The target is a PqqD family protein from Altererythrobacter, or possibly one domain of it, and the binder is a 113-residue nanobody (VHH). All structures and effects on binding are a prediction model's presumably reasonable guesses, not measurements.

Target sequence: MNAIIKQQADLIETQVDDELVIVSLVNGEFYSLKDTGLAIWQAIDGTRDEASLISTLASKCGAPEVEIAEDVQTFLSDLELNGFIKSR

Starting nanobody: DVQLQASGGGSVQAGGSLRLSCVASQNILDEYVMGWYRQVPGSQRERVALIFLDNTLYAGSVEGRFTISRDNAKNSIYLQMNNLKPEDSAVYYCRAFGKSDYWGQGTQVTVSS

Predicted structure:
């Protein structure tokens, strides 16, 4: 219902080794993504709401949802604040 | 089509400084992320520093020693490299990326002990 969507027209991605750098064209902020942050970013496919995203990531990590939910929610809030994603 | 011309490389002793320059053939600094990458033989190019608008991003290994800057009037970016170490020896490349992806020719930096 409230699917999380990458704002592709408002960002640039570049891959270097095991890091993905994303740049906001809205405010010029950079994020260097690896490990957990990269996994969250890669799981945003335009079809998942926050609950679905947490469920998917917990399943992939073999971890309970309660263990990862706050970190995922915090990261998503940061991404939205900087214009990388929106909920629809 | 955009062309990038990098210069300013050379040889210096450890602890020394160098300043690299990269001139773009067109006024693109407000439309592209600009940056410096470096490569030693046998390795992939690694990111050194990026700049877009007023924001910068540095590799951890160079933070505090290197400073990227830009001069939009001259279509140029710069890399001031201070307190150079032998491990900074590499070919340094200028890059502009966004809608398209452009690379300059490299400039060699050699830091001797």
């Amino acid at each position: 219902m409230n699917a999380i969507i990458k704002q592709q027209a408002d960002l640039i991605e570049t891959q270097v080794d095991d890091e993905l750098v994303i740049v906001s064209l809205v405010n010029g902020e950079f994020y260097s993504l690896k490990d957990t942050g990269l996994a969250i970013w890669q799981a945003i496919d335009g079809t998942r709401d926050e609950a679905s995203l947490i469920s998917t990531l917990a399943s992939k990590c073999g971890a309970p949802e309660v263990e990862i939910a706050e970190d995922v929610q915090t990261f998503l809030s940061d991404l939205e604040l900087n214009g990388f994603i929106k909920s629809r | 089509d955009v062309q990038l011309q990098a210069s300013g490389g050379g040889s210096v002793q450890a602890g020394g400084s160098l300043r690299l320059s990269c001139v773009a053939s067109q006024n693109i600094l407000d439309e592209y992320v600009m940056g410096w990458y470096r490569q030693v033989p046998g390795s992939q190019r690694e990111r050194v520093a990026l700049i877009f608008l007023d924001n910068t991003l540095y590799a951890g290994s160079v933070e505090g020693r290197f400073t990227i800057s830009r001069d939009n009037a001259k279509n140029s970016i710069y890399l001031q490299m201070n307190n150079l170490k032998p491990e900074d020896s590499a070919v340094y490349y200028c890059r502009a990326f966004g809608k398209s992806d452009y690379w300059g020719q490299g400039t060699q930096v050699t830091v001797s002990s």

Numbering is sequential along each chain and follows no antibody scheme. Target residues are labelled as such, and all others are the binder's.

The site lies mainly on strands, where target I12, V16, V21, V23 and F30 present a hydrophobic surface alongside the polar target T14. Adjoining loops carry the acidic target D17 and D18, and target L25 and N27. The starting nanobody meets this site with all three CDRs and part of its framework. It is the first parent, meaning the best design so far, from which each candidate is made.

## Candidate 1: N55S

Against the parent, the N55S variant loses on predicted affinity. N55, in CDR2, hydrogen-bonds to the backbone of target N27 and G28 and rests against target G28 and F30. The variant cannot be placed reliably, but serine may be too short to bridge those backbone groups.

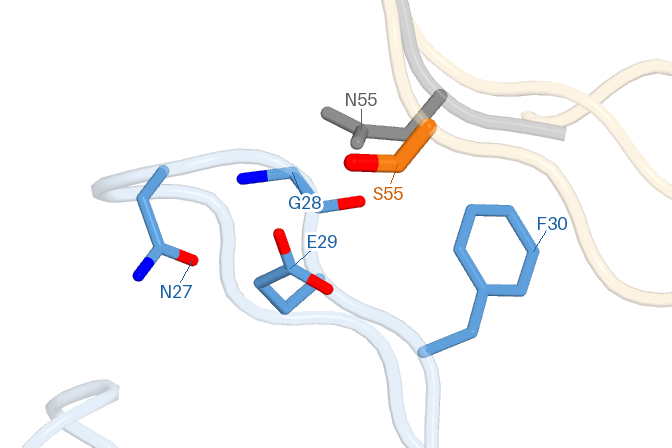
N55S beside target N27, G28, E29 and F30, with the old side chain gray, the new one orange and the target's residues blue. Only one of the repeated predictions is pictured each time, with dashes for its possible hydrogen bonds; a bond that most other predictions lack is treated as absent in the text.

## Candidate 2: V33M

V33M is predicted to bind more weakly than the parent. V33, in CDR1, sits against target V23 and F30. Methionine is also hydrophobic, yet yields no dependable binding arrangement, perhaps because the space suits a compact side chain.

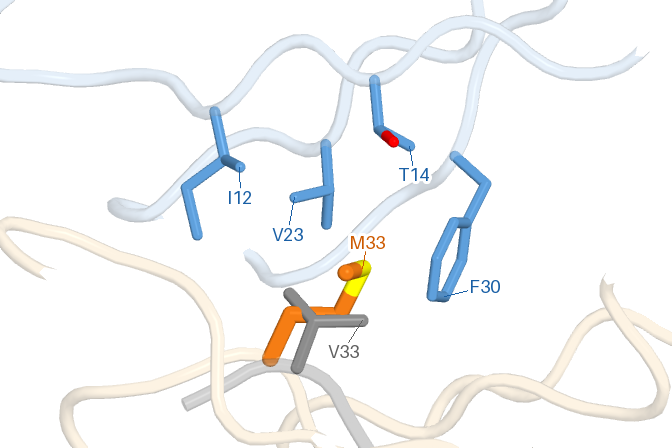
V33M with target I12, T14, V23 and F30.

## Candidate 3: F97Y/G98L

The computed binding outcome for F97Y/G98L, relative to the parent, is a loss. In CDR3, F97 lies against target I12 and T14, while G98 grazes target I12. The variant's placement is uncertain, and either the added hydroxyl or the replacement of flexible glycine could be responsible.

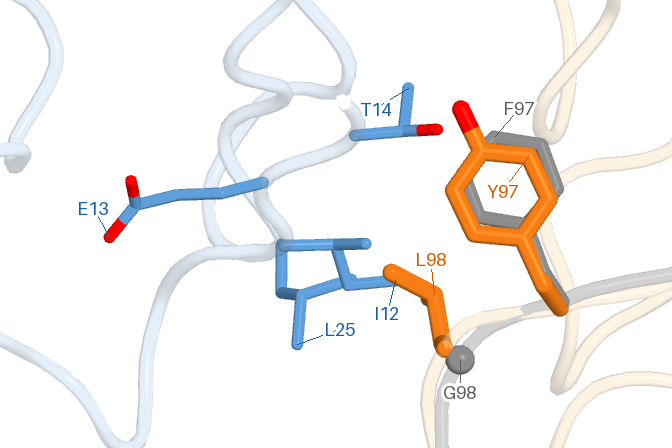
F97Y/G98L laid onto the parent's pose, with target I12, E13, T14 and L25.

## Candidate 4: V33I/F97I

Given V33I/F97I, the variant is expected to fall short of the parent in binding. The changes enlarge the side chain facing target V23 and F30 and remove the ring facing target I12 and T14. No trustworthy complex emerges, suggesting that hydrophobicity without a matching shape is insufficient.

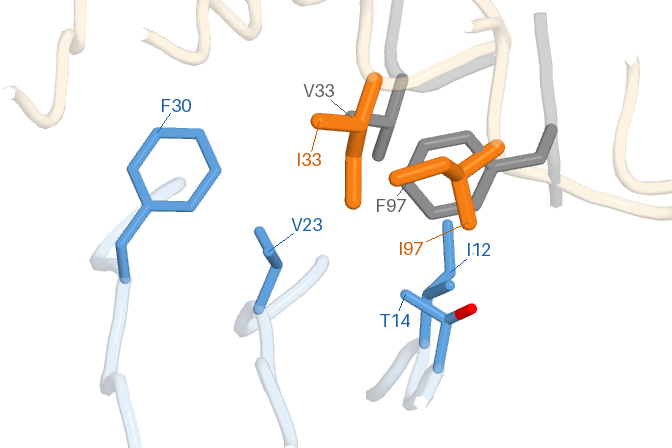
V33I/F97I with target I12, T14, V23 and F30.

## Candidate 5: L50N/I51L

Against the parent, L50N/I51L loses on modelled affinity. In CDR2, L50 presses on target F30, which I51 only brushes. The new contacts are unresolved. A polar amide probably suits that ring less than leucine does, although the effect of I51L cannot be separated.

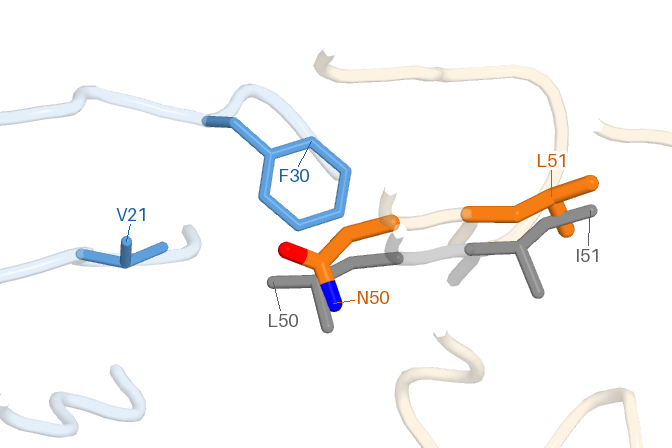
L50N/I51L with target V21 and F30.

## Candidate 6: L57A

Compared with the parent, L57A is a weaker binder in the prediction. L57, in CDR2, covers target V21 and F30. The variant has no well-defined position on the target, plausibly because alanine's methyl group is too small to cover this patch.

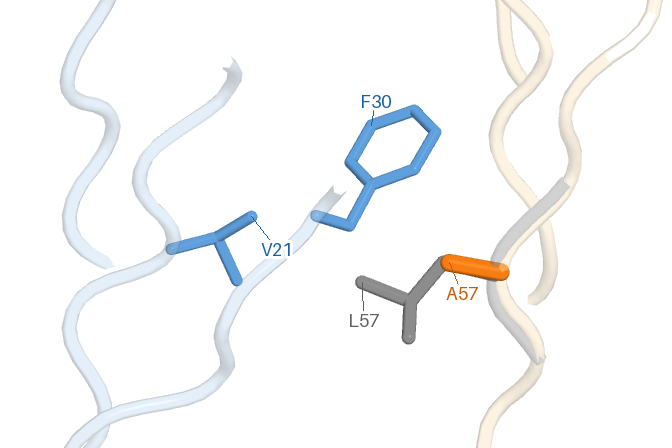
L57A laid onto the parent's pose, with target V21 and F30.

## Candidate 7: N55H

The predicted binding outcome for N55H, with the parent as reference, is a loss. Histidine can form hydrogen bonds, but its ring may fit the backbone of target N27 and G28 less well than asparagine's amide. The modelled complex is too uncertain to confirm this.

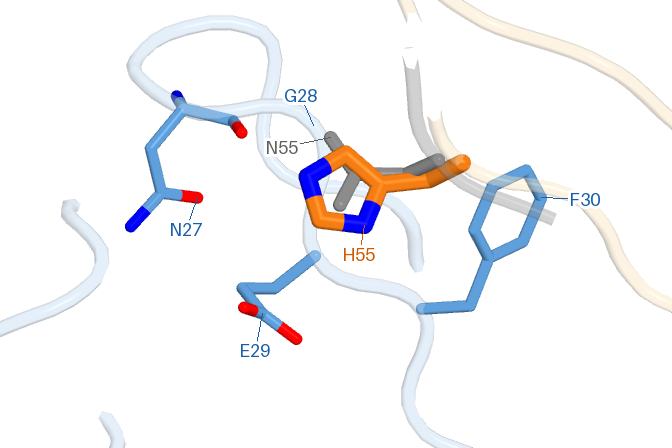
N55H with target N27, G28, E29 and F30.

## Candidate 8: F52H/T56S/F97L

With F52H/T56S/F97L, binding is expected to fall below the parent's. F52, in CDR2, nestles among target V23, L25 and F30, T56 skims target F30, and F97 meets target I12 and T14. No reliable pose results. Losing either phenylalanine seems costlier than trimming T56, but none of the changes is isolated.

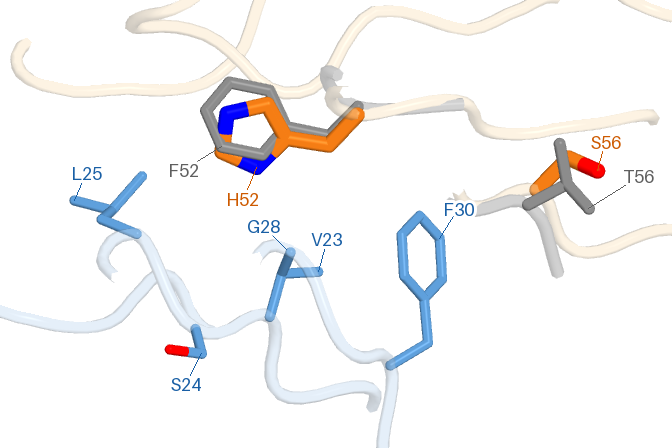
F52H/T56S with target V23, S24, L25, G28 and F30.

## Candidate 9: F52N/N55E

Against the parent, F52N/N55E loses heavily on predicted affinity, and its contacts cannot be assigned. Asparagine lacks the ring that covers target V23, L25 and F30, while glutamate's side chain cannot donate hydrogen bonds to the backbone of target N27 and G28. Either deficit could contribute.

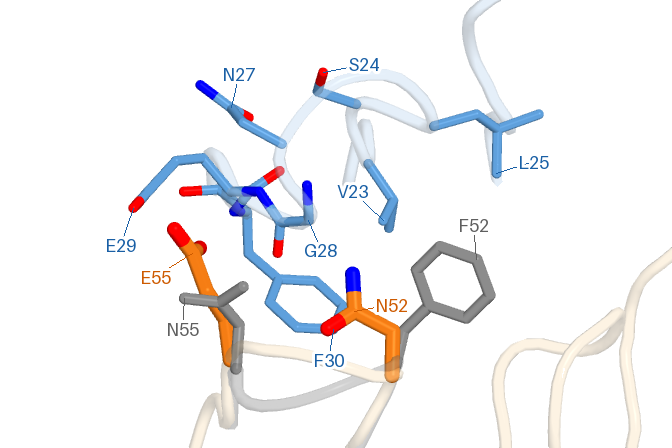
F52N/N55E laid onto the parent's pose, with target V23, S24, L25, N27, G28, E29 and F30.

## Candidate 10: K99E

K99E is predicted to bind far more strongly than the parent. Neither residue at this CDR3 position touches the target consistently. The new contacts arise in the framework: Q44 meets target D18, while R45 lies against target V16 and forms a backbone hydrogen bond with target D17. Reversing the charge may suit the acidic target or shift CDR3, though local contacts do not explain the gain. This candidate becomes the parent.

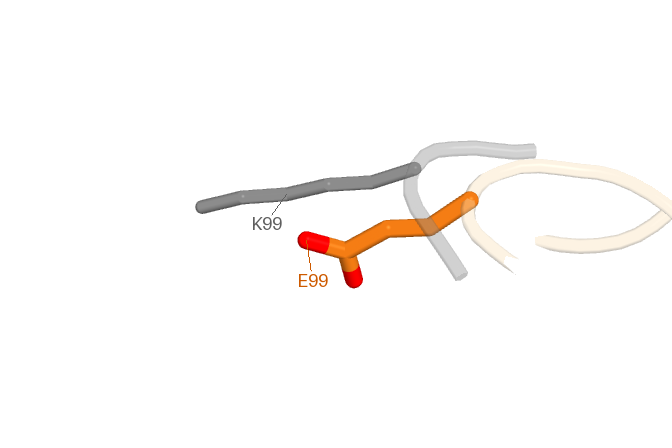
K99E, with no target residue close enough to be drawn.

## Candidate 11: E99P/D101E

The computed binding outcome for E99P/D101E, relative to the parent, is roughly a wash. Neither CDR3 position engages the target steadily before or after. Glutamate at 99 thus appears dispensable here, hinting that the earlier gain owes more to removing lysine. The parent is retained.

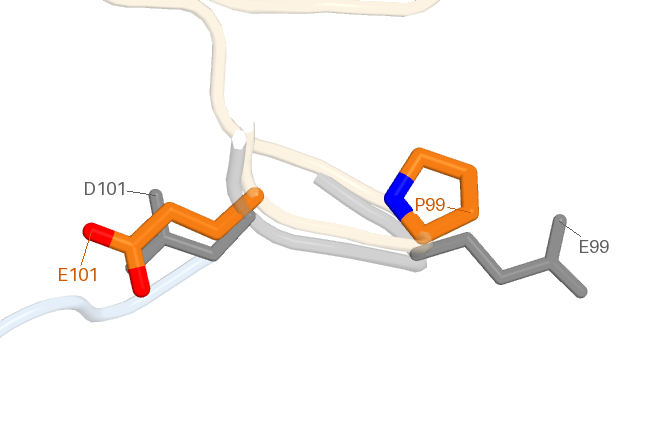
E99P/D101E, with no target residue near enough to be drawn.

## Candidate 12: F97E

Given F97E, the variant is expected to fall far short of the parent in binding. Glutamate still reaches target I12 but gives up target T14. Elsewhere, V33 parts from target F30, Y37 from target V16, and Q44 from target D17. Exchanging the ring for a charge apparently loosens the wider interface.

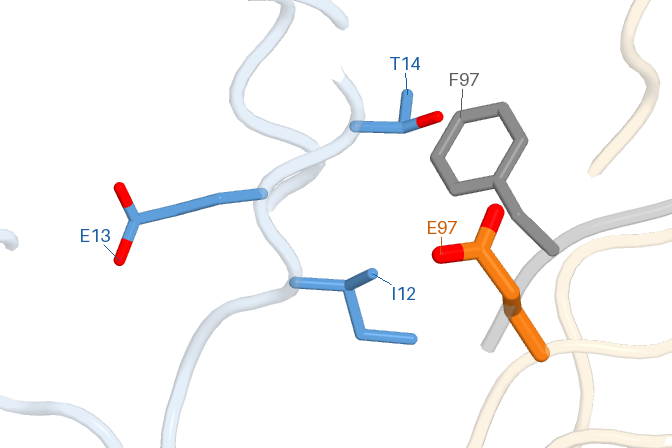
F97E with target I12, E13 and T14.

## Candidate 13: T56L/L57I

Against the parent, T56L/L57I loses by a wide margin on predicted affinity. L57 rests on target F30, which T56 scarcely reaches, and the variant finds no convincing placement. Isoleucine's branching near the backbone, or leucine's bulk at 56, may disturb CDR2.

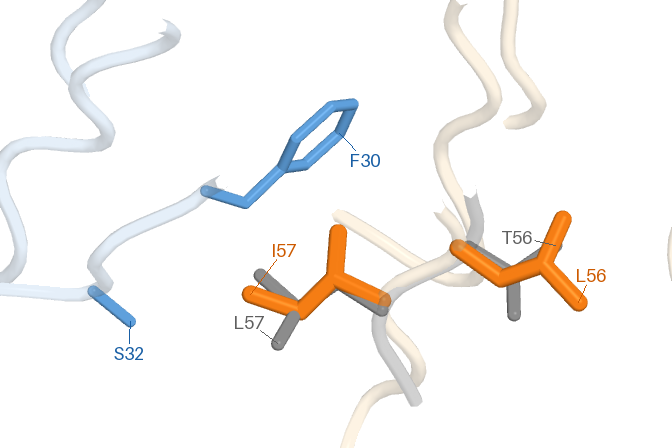
T56L/L57I with target F30 and S32.

## Candidate 14: T56K/R95N/G98S

T56K/R95N/G98S and the parent are about equivalent in modelled binding. In CDR3, N95 loses the hydrogen bond and packing that R95 has with target T14. K56 still only brushes target F30, and S98 grazes target E13 as well as target I12. V33 and F52 gain target I12 and F97 gains target V21, while F52 leaves target G28. These shifts may offset one another, and the changes are not kept.

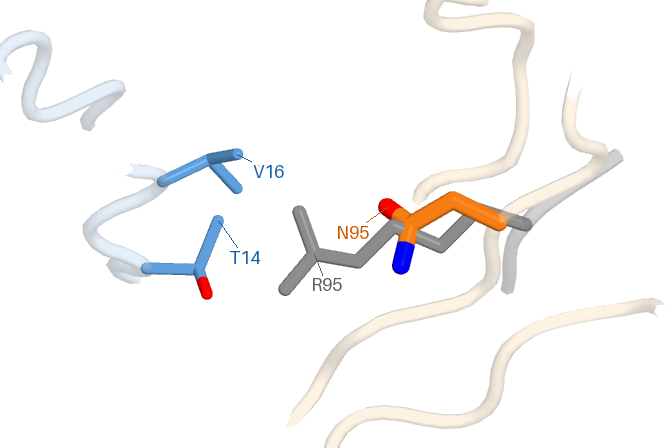
R95N with target T14 and V16.

## Candidate 15: N55H

The predicted binding outcome for N55H, now against the parent carrying E99, is a large loss. Histidine stays against target G28 and F30 and keeps the hydrogen bond to the backbone of target N27, but loses the one to target G28. Q44 also leaves target D18. Asparagine's value therefore probably lies in its precise hydrogen-bonding geometry.

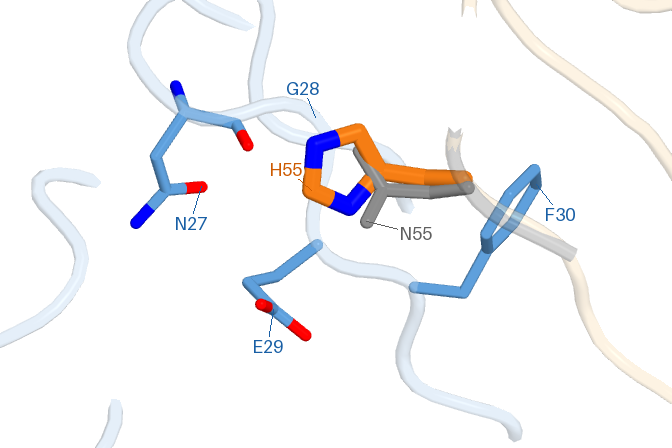
N55H with target N27, G28, E29 and F30.

## Candidate 16: F52Y/G98R/S100A

Given F52Y/G98R/S100A, the variant is expected to surpass the parent in binding. Y52 preserves the ring's contacts with target V23, L25, G28 and F30. R98 settles against target I12, which glycine only grazes, and position 100 still makes no lasting contact. Arginine's long aliphatic stem is a plausible contributor, but its effect is not isolated. All three changes pass into the new parent.

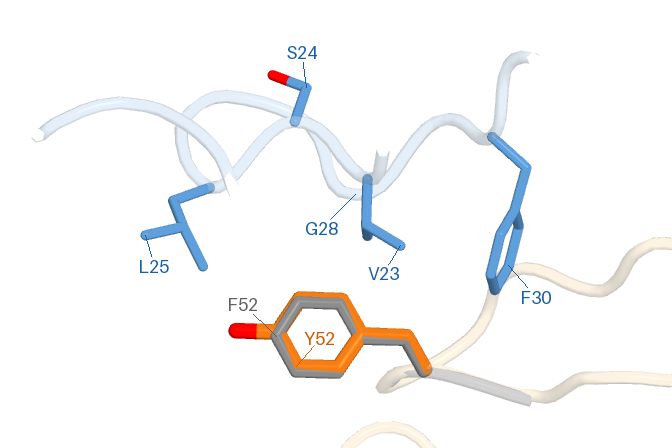
F52Y with target V23, S24, L25, G28 and F30.

## Candidate 17: V33M/N55L/L57I

Against the parent, V33M/N55L/L57I loses heavily on computed affinity. All three original residues touch target F30, and the variant cannot be positioned with confidence. Leucine's side chain cannot hydrogen-bond to target N27 and G28, and V33M alone is unfavorable in the starting design, so several penalties may combine.

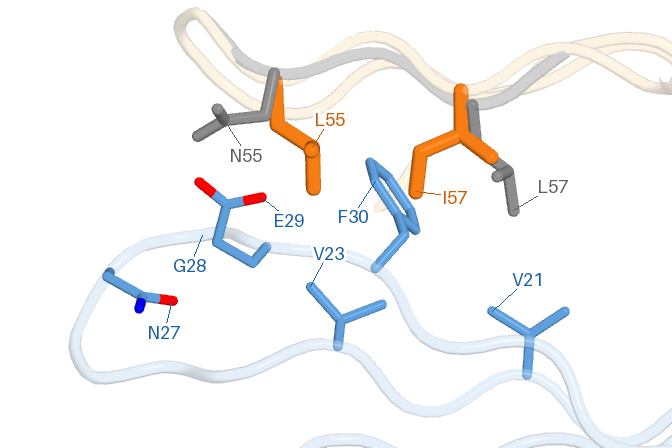
N55L/L57I laid onto the parent's pose, with target V21, V23, N27, G28, E29 and F30.

## Candidate 18: L57N

Compared with the parent, L57N is predicted to bind far more weakly. Asparagine still touches target F30, but is presumably a poorer partner for its nonpolar ring. R47 trades packing against target E19 for target V16 and V21, and R98 gains target L25. Target D17, meanwhile, loses its contact with Q44 and its backbone hydrogen bond with R45.

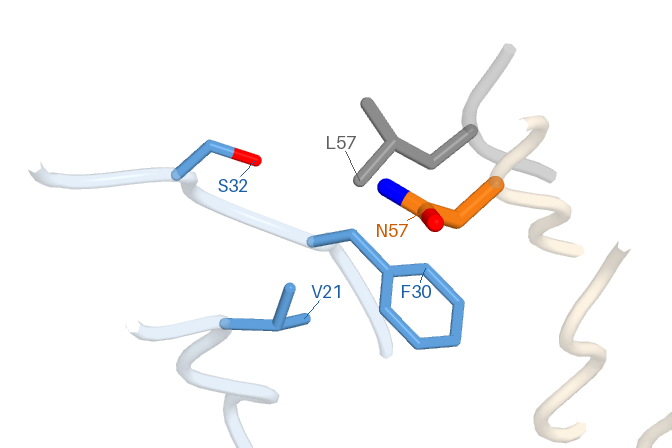
L57N with target V21, F30 and S32.

## Candidate 19: Y52F/R95F

The predicted binding outcome for Y52F/R95F, relative to the parent, is a gain. The restored F52 keeps the same partners as tyrosine. F95 gives up arginine's hydrogen bond to target T14 but lies across target T14 and V16. D101 now hydrogen-bonds to target T14, and F97 gains target E13. This suggests better hydrophobic coverage with the threonine's hydroxyl still satisfied, although Y52F may also contribute. Both changes are kept.

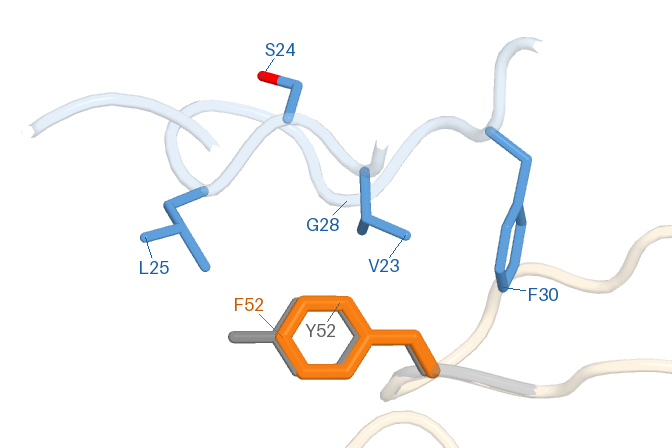
Y52F with target V23, S24, L25, G28 and F30.

## The resulting design and the target's preferences

Candidate 19 is the best overall. It differs from the start by R95F/G98R/K99E/S100A, has a confidently modelled interface and is predicted to bind far better.

Final sequence: DVQLQASGGGSVQAGGSLRLSCVASQNILDEYVMGWYRQVPGSQRERVALIFLDNTLYAGSVEGRFTISRDNAKNSIYLQMNNLKPEDSAVYYCFAFREADYWGQGTQVTVSS

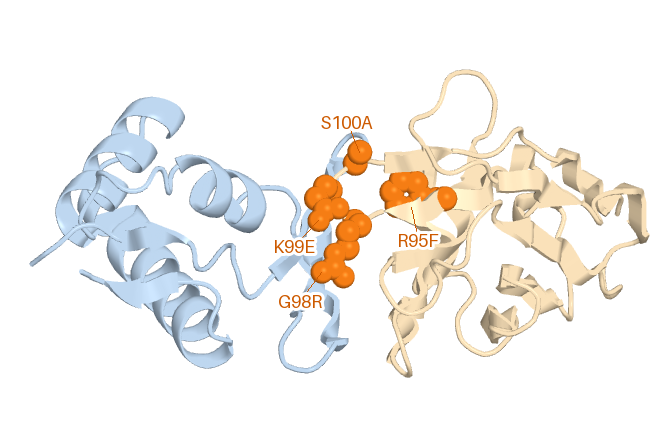
The whole final complex, with the target pale blue, the binder pale orange and the side chains that differ from the start as orange spheres.

The predictions favor a closely fitted hydrophobic cover over target V21, V23, L25 and F30: compact valine at 33, leucines at 50 and 57, and phenylalanine or tyrosine at 52. Beside it, they favor asparagine at 55 to bond with the backbone of target N27 and G28. In CDR3, phenylalanines at 95 and 97 suit the target strand from I12 to V16, with D101 as a polar partner for target T14. Arginine is accommodated at 98, and glutamate is preferred to lysine at 99. The evidence for positions 50, 52, 95 and 98 comes only from combined changes.

The framework completes the modelled interface, although no candidate alters it. Y37 and W103 meet target V16, Q44 meets target D17 and D18, and R45 and R47 form salt bridges with target D17 and E19, respectively.

The predictions disfavor lengthening V33, replacing N55, shrinking L57 or making it polar, and putting a negative charge at 97. They favor keeping the fit around target F30 intact while refining packing and charge in CDR3.